The nanobody covers a largely helical surface of a polyketide synthase-like phosphopantetheine-binding domain-containing protein from Microcystis aeruginosa. Most of this surface lies near the C-terminus of the target sequence, which may represent a single domain, and it mixes glutamates with aliphatic side chains. All structures and binding effects described here are inferred by computation, and none has been observed experimentally.

Target sequence: MESFQLSPNGKVDRKVLPIPDKNPLSLTENYVAPRTAIEEVLAVIWAEILEVERVGIEDDFFLLGGHSLKAIQLISKIRQTLEIEISVRQLFNHSTISQLTQVMIKLVGNEGLLNEIAVTVQEISQLSPEEVQALLSQS

Starting nanobody: EVQLVESGGGLVQAGGSLRLSCVASGIPVRLRSMAWYRQPPGNERDWVATIVISRQLYADSVKGRFTVSRDNAKNTLYLQMNSLEPEDTATYYCWDRRNDIWGQGTLVTVSS

Predicted complex (target, then binder):
């Protein structure tokens, strides 16, 4: 377990030195776990792009180490995975999963439809070995 | 209640083409993982093609000849079958993965 820098009164200092390429549990005190299928899908995409172990829905993309190149990669991955176009400006102005989800609800037209997309993406794990083989050969 | 109804099967000569339709009710075909399977006479059901969001996946035996697509406005899944061979003779079924619901099937017979 990574040791914490303790203050004189014994409180845990949440601003420990980060391990390179590994996100300590959160940059904030308040990890908020994904609650919906779309939030789960976005958390996986965020974590993959940022190369961190997990992402809470209120964690800021740019505070977790996101920069312009990673923002472009995130937007591209969202397009590939969910077929939803997000602009760089939209990401800069709505830089948490919670905020970006609200943008995506508007783009898709309703929250139920967005979560249907997310559930279908999660169901990729249910593809047969033949289907997985076919999917992998397309990339 | 979810229902899938296939149509468009029939008798066709080798080298010909057919388009199969699967009209869905009770679910939107948009954004779903749906598939075509076929059951040749006296054999088990074989996977043919899957559509998942924007990806179209094909069994090796039909790749390049068959195309799966959907029309969201008509809530319909399609299988365009070109360059048909006698080995393509089968009852074709559409399938909704999420509900594990099959249509009744449509027979395709390819004569030599």

Residues are numbered sequentially along each chain, without an antibody numbering scheme. Each round applies one edit to the current lead, initially the starting nanobody, and is judged against it.

## Round 1: Arg55Lys

Arg55, in the binder's CDR2, rests against target Leu135. Replacing it with lysine leaves predicted affinity about the same, and the edit is not kept. Lysine also reaches Leu135, probably because both residues offer an aliphatic stem beneath their charge.

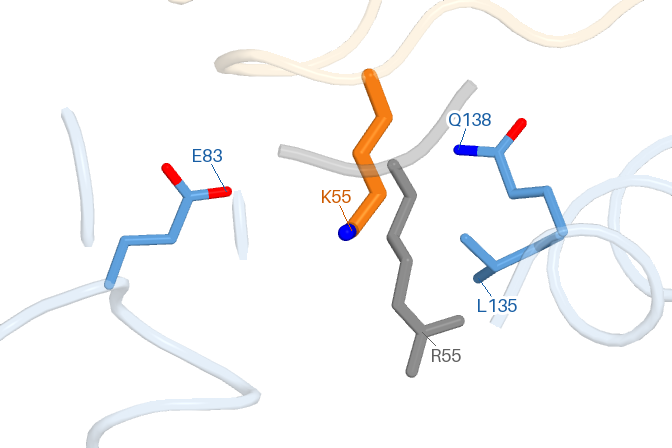
Arg55Lys, with the old side chain in gray, the new one in orange and target Glu83, Leu135 and Gln138 in blue. Throughout, dashed lines are the polar contacts of just the one model drawn; only those that persist from model to model count as bonds in the text.

## Round 2: Arg97Asp

This edit reverses the charge of a CDR3 arginine that forms a salt bridge with target Glu131, hydrogen-bonds to the Gln126 backbone and lies against Leu127. It is predicted to impair binding severely. The variant cannot be placed reliably on the target, plausibly because a short carboxylate loses these interactions and repels Glu131.

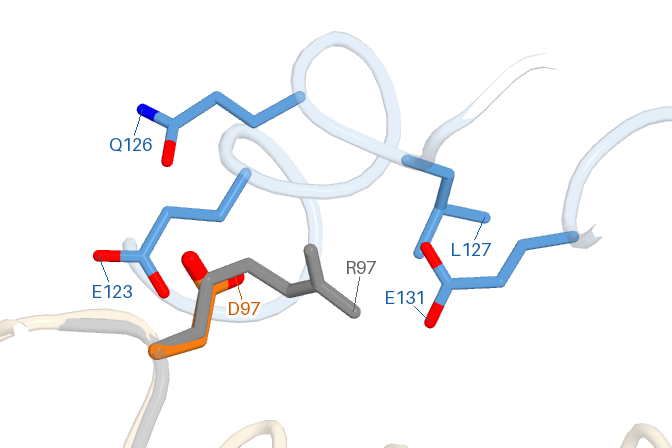
Arg97Asp laid onto the earlier pose, beside target Gln126, Leu127 and Glu131.

## Round 3: Ser54Arg

Ser54 in CDR2 hydrogen-bonds to Glu83, in a loop of the target. With arginine here, predicted affinity decreases. A salt bridge to Glu83 does form, but it may not repay the cost of immobilizing a long, flexible side chain where serine already reaches.

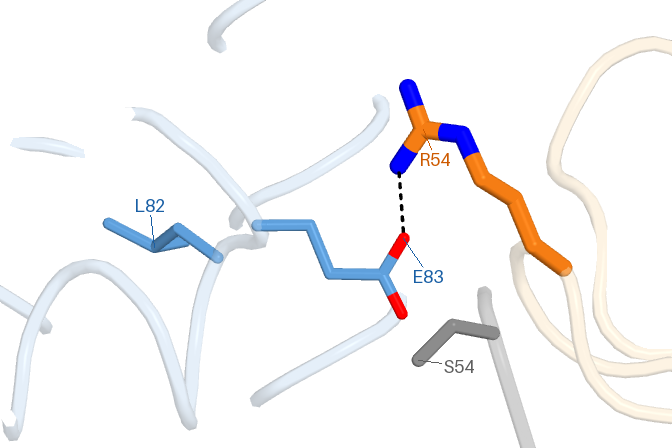
Ser54Arg beside target Leu82 and Glu83.

## Round 4: Ile53Ser

Serine replaces the neighboring CDR2 residue Ile53, which leans on target Thr120. The variant is inferior by the score. Serine only grazes Thr120, suggesting that the position needs more nonpolar bulk.

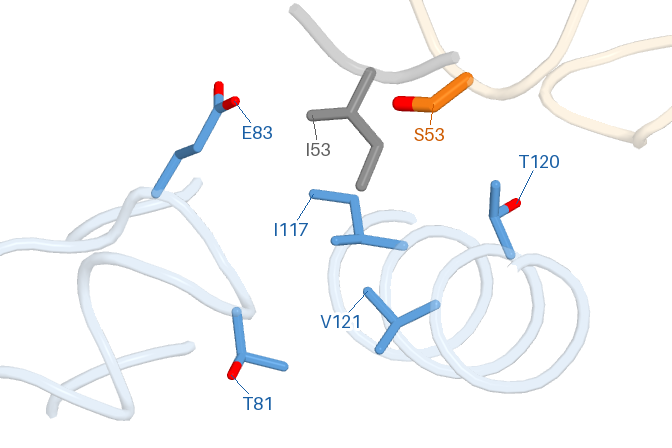
Ile53Ser with target Glu83, Ile117 and Thr120.

## Round 5: Ser33Met

Ser33 in CDR1 makes only glancing contact with target Thr120. Methionine in its place is expected to enhance affinity, and the variant becomes the current lead. Met33 lies across target Glu123, Ile124 and Leu127, while binder Val52 gains contact with Ile124. The likely benefit is burial of a nonpolar patch that serine is too short to cover.

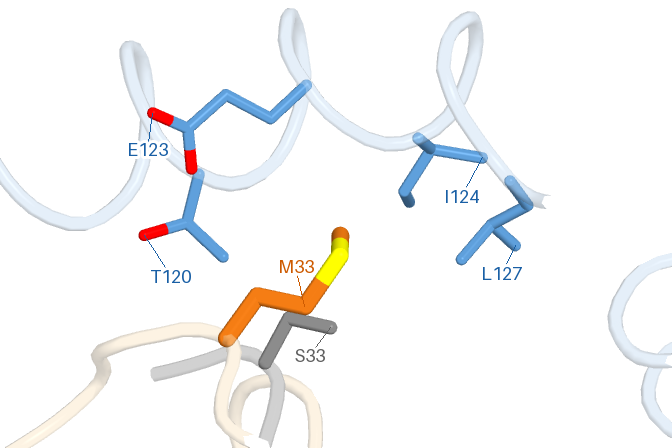
Ser33Met with target Thr120, Glu123, Ile124 and Leu127.

## Round 6: Ser54Trp

Tryptophan takes the place of binder Ser54, the hydrogen-bond partner of target Glu83. The edit is predicted to be harmful. Tryptophan keeps a hydrogen bond to Glu83 and presses against it and Leu82. Elsewhere, binder Leu57 gains contact with target Glu131, and binder Gln56 takes over from Tyr58 and Lys63 at target Gln138. Together with the arginine result, this suggests that position 54 prefers a small residue.

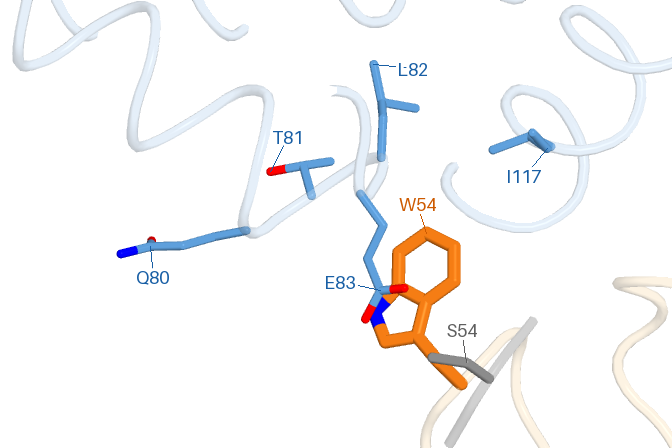
Ser54Trp beside target Gln80, Thr81, Leu82 and Glu83.

## Round 7: Arg98Lys

Arg98 in CDR3 forms salt bridges with target Glu116 and Glu123, hydrogen-bonds to Thr120 and runs alongside Val119. On its replacement by lysine, predicted affinity decreases sharply, and no dependable binding geometry emerges. Positive charge alone seems insufficient, as a single ammonium group cannot span several partners the way a broad guanidinium can.

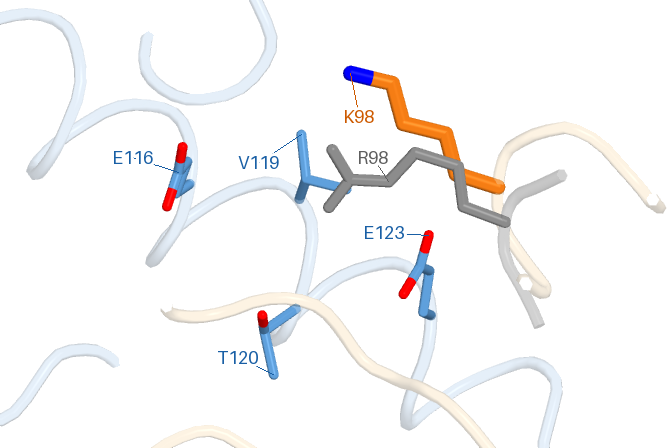
Arg98Lys with target Glu116, Val119, Thr120 and Glu123.

## Round 8: Arg55Lys

Lysine again replaces binder Arg55, which still touches target Leu135, now in the presence of Met33. The variant is far inferior by the score, and its placement is uncertain. The contacts do not explain the difference from round 1.

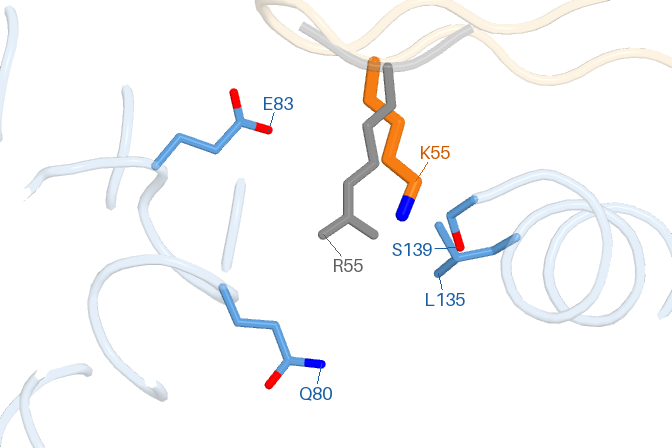
Arg55Lys laid onto the earlier pose, near target Gln80, Glu83 and Leu135.

## Round 9: Ile53Arg

In the current lead, Ile53 contacts target Glu83 as well as Thr120. Arginine here is expected to reduce affinity greatly. It keeps both contacts, reaches Ile117, and adds a salt bridge to Glu83 and a hydrogen bond to the Leu82 backbone, but binder Arg98 loses its hydrogen bond to Thr120. That loss, and the cost of desolvating a charge in a partly nonpolar site, may outweigh the additions.

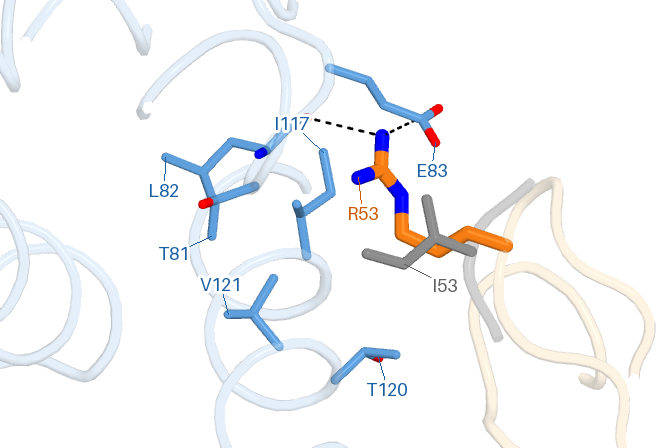
Ile53Arg among target Leu82, Glu83, Ile117 and Thr120.

## Round 10: Arg98Glu

Glutamate replaces the CDR3 arginine that links target Glu116 and Glu123. The edit is predicted to be very harmful, and the complex has no well-defined arrangement. An acid between two target acids presumably turns attraction into repulsion, although the lysine result implies that losing the guanidinium is already costly.

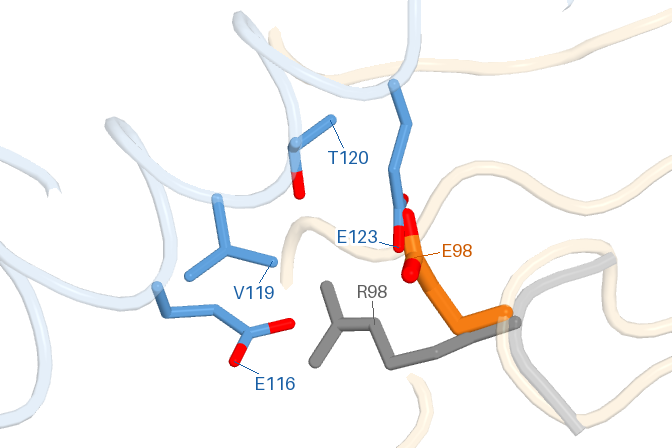
Arg98Glu superimposed on the earlier pose, with target Glu116, Thr120 and Glu123.

## Round 11: Met33Lys

Binder Met33, which covers target Glu123, Ile124 and Leu127, becomes lysine. Predicted affinity decreases. The binder shifts, and Lys33 pairs with target Glu131 and hydrogen-bonds to the Gln126 backbone. CDR2 gains contacts, but in CDR1 Leu31 loses target Ile117 and Thr120, and Arg32 loses its salt bridge to Glu116. The charged tip appears to favor a polar partner over the nonpolar patch, at the expense of the rest of the loop.

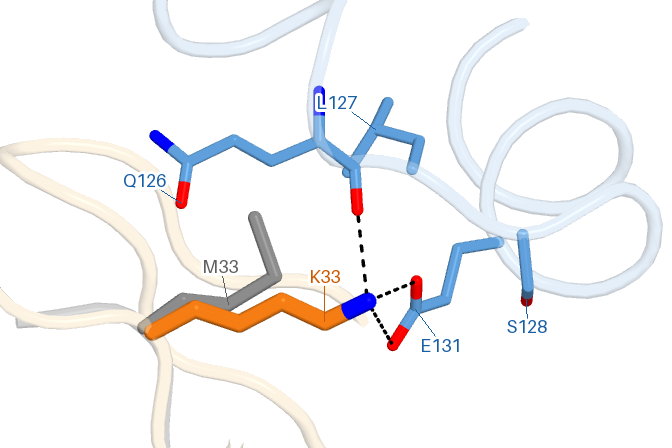
Met33Lys with the old binder laid onto the new pose, beside target Gln126, Leu127 and Glu131.

## Round 12: Arg97Asn

Asparagine replaces binder Arg97, which holds target Glu131 and the Gln126 backbone. This is predicted to impair binding strongly, and no trustworthy complex results. Because asparagine is neutral, repulsion is unlikely to be the whole explanation for round 2. Arginine's reach and positive charge probably matter in themselves.

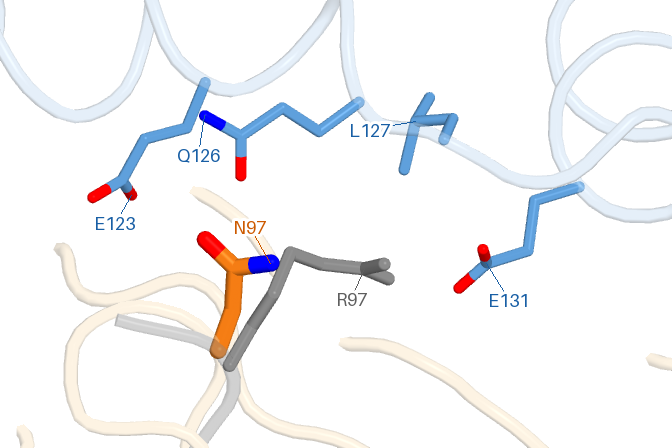
Arg97Asn laid onto the earlier pose, with target Gln126, Leu127 and Glu131.

## Round 13: Ile53Leu

Binder Ile53, set against target Glu83 and Thr120, is exchanged for its isomer leucine. The variant is superior by the score and becomes the current lead, retaining Met33. Leucine touches the same residues, while binder Gln56 replaces Tyr58 in a backbone hydrogen bond to target Gln138 and binder Lys63 loses contact there. That rearrangement also accompanies Ser54Trp, so it does not readily explain the gain. Branching farther from the backbone may simply fit better.

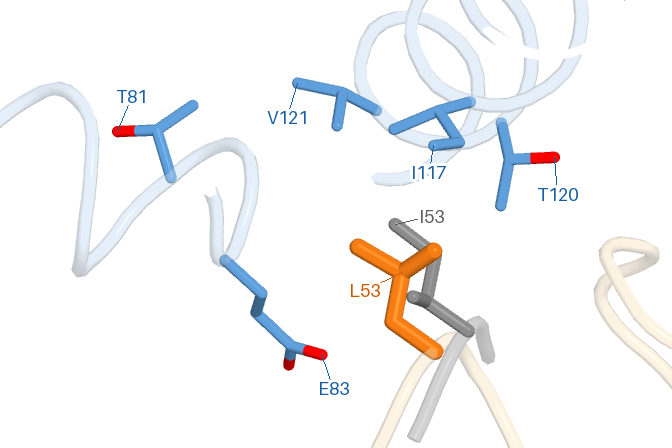
Ile53Leu with target Glu83, Ile117 and Thr120.

## Round 14: Leu57Phe

Leu57 in CDR2 sits against target Ala134 and Leu135. Phenylalanine at this position is expected to reduce affinity markedly. The binder finds no convincing position, perhaps because a larger, rigid ring cannot fit so close to the helix.

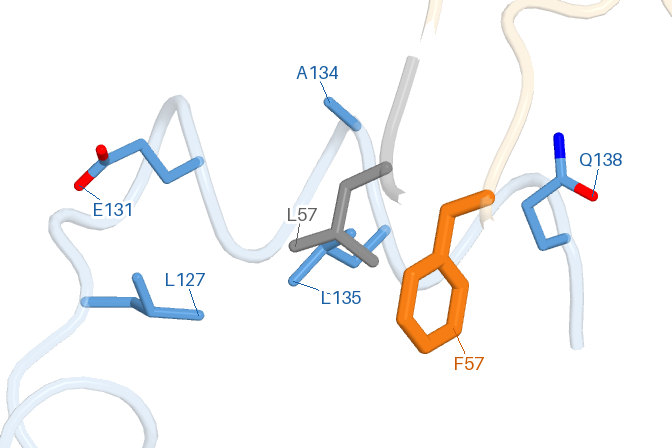
Leu57Phe beside target Glu131, Ala134 and Leu135.

## Round 15: Arg97Tyr

Tyrosine replaces binder Arg97, the partner of target Glu131 and the Gln126 backbone. Predicted affinity decreases steeply. The ring settles on target Glu123 and Leu127 in a shifted pose. Framework Trp47 moves from target Glu130 and Glu131 to Leu135 and Leu136, binder Arg45 gains a backbone hydrogen bond to target Ser139, and Met33 loses Glu123. Aromatic bulk apparently cannot substitute for arginine's polar bonds.

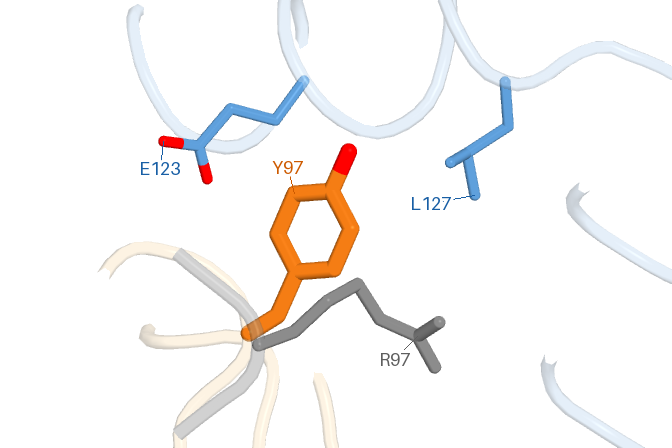
Arg97Tyr with the old binder laid onto the new pose, beside target Glu123 and Leu127.

## Round 16: Thr50Ile

Thr50 in CDR2 hydrogen-bonds to target Glu131. Changing it to isoleucine is predicted to be very harmful and leaves the binding mode unresolved. Isoleucine keeps the β-branch but lacks the hydroxyl, so it probably crowds the carboxylate while depriving it of a partner.

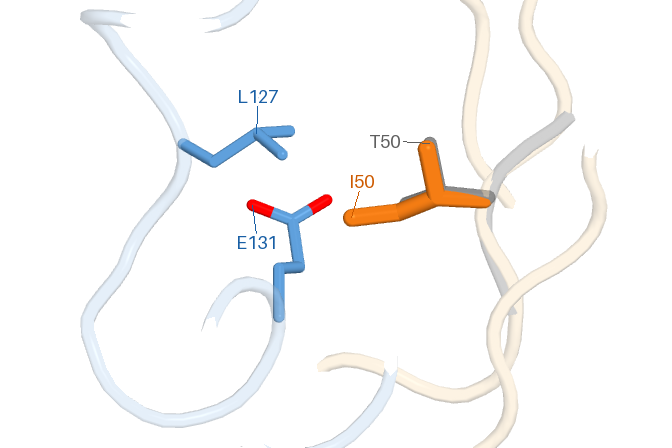
Thr50Ile superimposed on the earlier pose, with target Leu127 and Glu131.

## Round 17: Val52Phe

Phenylalanine replaces Val52, the CDR2 residue touching target Ile124. The edit is predicted to improve binding and joins Met33 and Leu53 in the current lead. Phe52 has the same partner, so the gain may come from fuller coverage of Ile124, which Met33 also contacts.

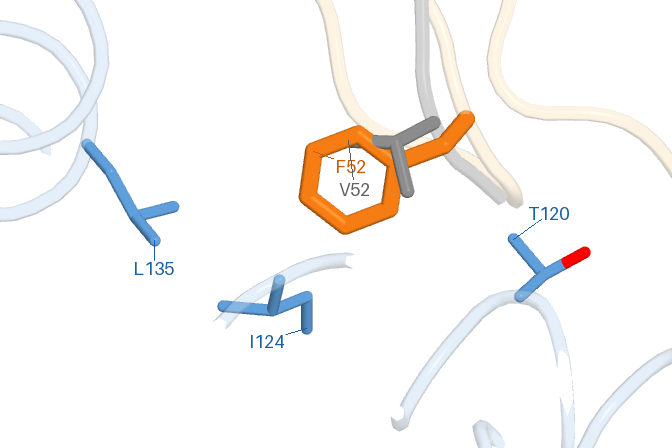
Val52Phe with target Thr120, Ile124 and Leu135.

## Round 18: Arg55Lys

Binder Arg55 now hydrogen-bonds to the backbone of target Gln80 besides touching Leu135. Lysine is predicted to be harmless but no more helpful, so arginine stays. Lys55 keeps the Leu135 contact and trades the hydrogen bond for a salt bridge to target Glu83, seemingly an even exchange.

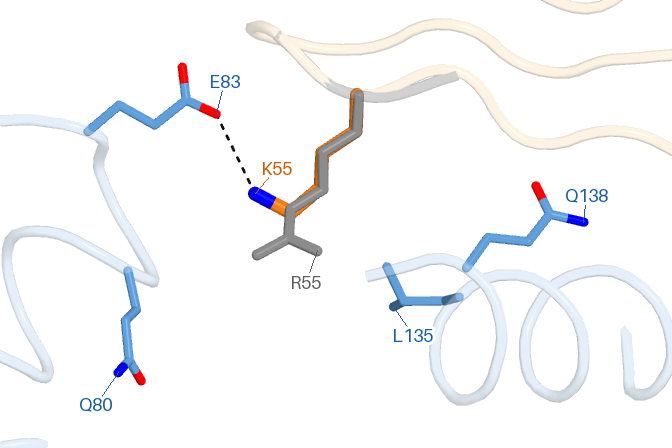
Arg55Lys with target Gln80, Glu83 and Leu135.

## The final design and the target's preferences

The best design is Ser33Met + Val52Phe + Ile53Leu. It is far superior to the starting nanobody by the score, and its interface is predicted with confidence.

Final nanobody: EVQLVESGGGLVQAGGSLRLSCVASGIPVRLRMMAWYRQPPGNERDWVATIFLSRQLYADSVKGRFTVSRDNAKNTLYLQMNSLEPEDTATYYCWDRRNDIWGQGTLVTVSS

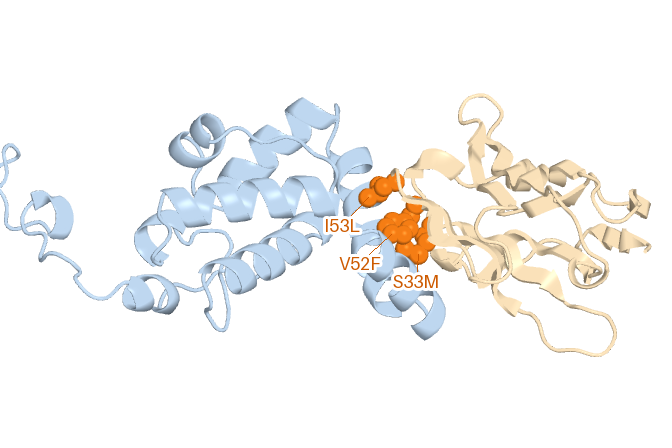
The final complex, with the target in pale blue, the binder in pale orange and the side chains of Ser33Met + Val52Phe + Ile53Leu as orange spheres.

The predictions favor a binder that meets the target's glutamates with specific polar groups. In CDR3 this means Arg98, spanning target Glu116 and Glu123, and Arg97, linking Glu131 to the Gln126 backbone. The hydroxyl of binder Thr50 also serves Glu131. Every replacement tried at these three positions is expected to reduce affinity greatly. Binder Leu31, Arg32, Trp47 and Gln56 also contact the target, but their preferences are untested.

Around these anchors, the predictions favor well-fitted nonpolar side chains: methionine at 33 over target Ile124 and Leu127, phenylalanine at 52 on Ile124, leucine at 53 beside Glu83, and leucine at 57 against Ala134 and Leu135. Position 54 fares best as a small hydrogen-bonding serine, and arginine is the safer choice at 55, where lysine is inconsistent. The predictions disfavor positive charge at 33 or 53, a small polar residue at 53, and added bulk at 54 or 57. An extra salt bridge is not in itself a predicted advantage, even on this acidic surface.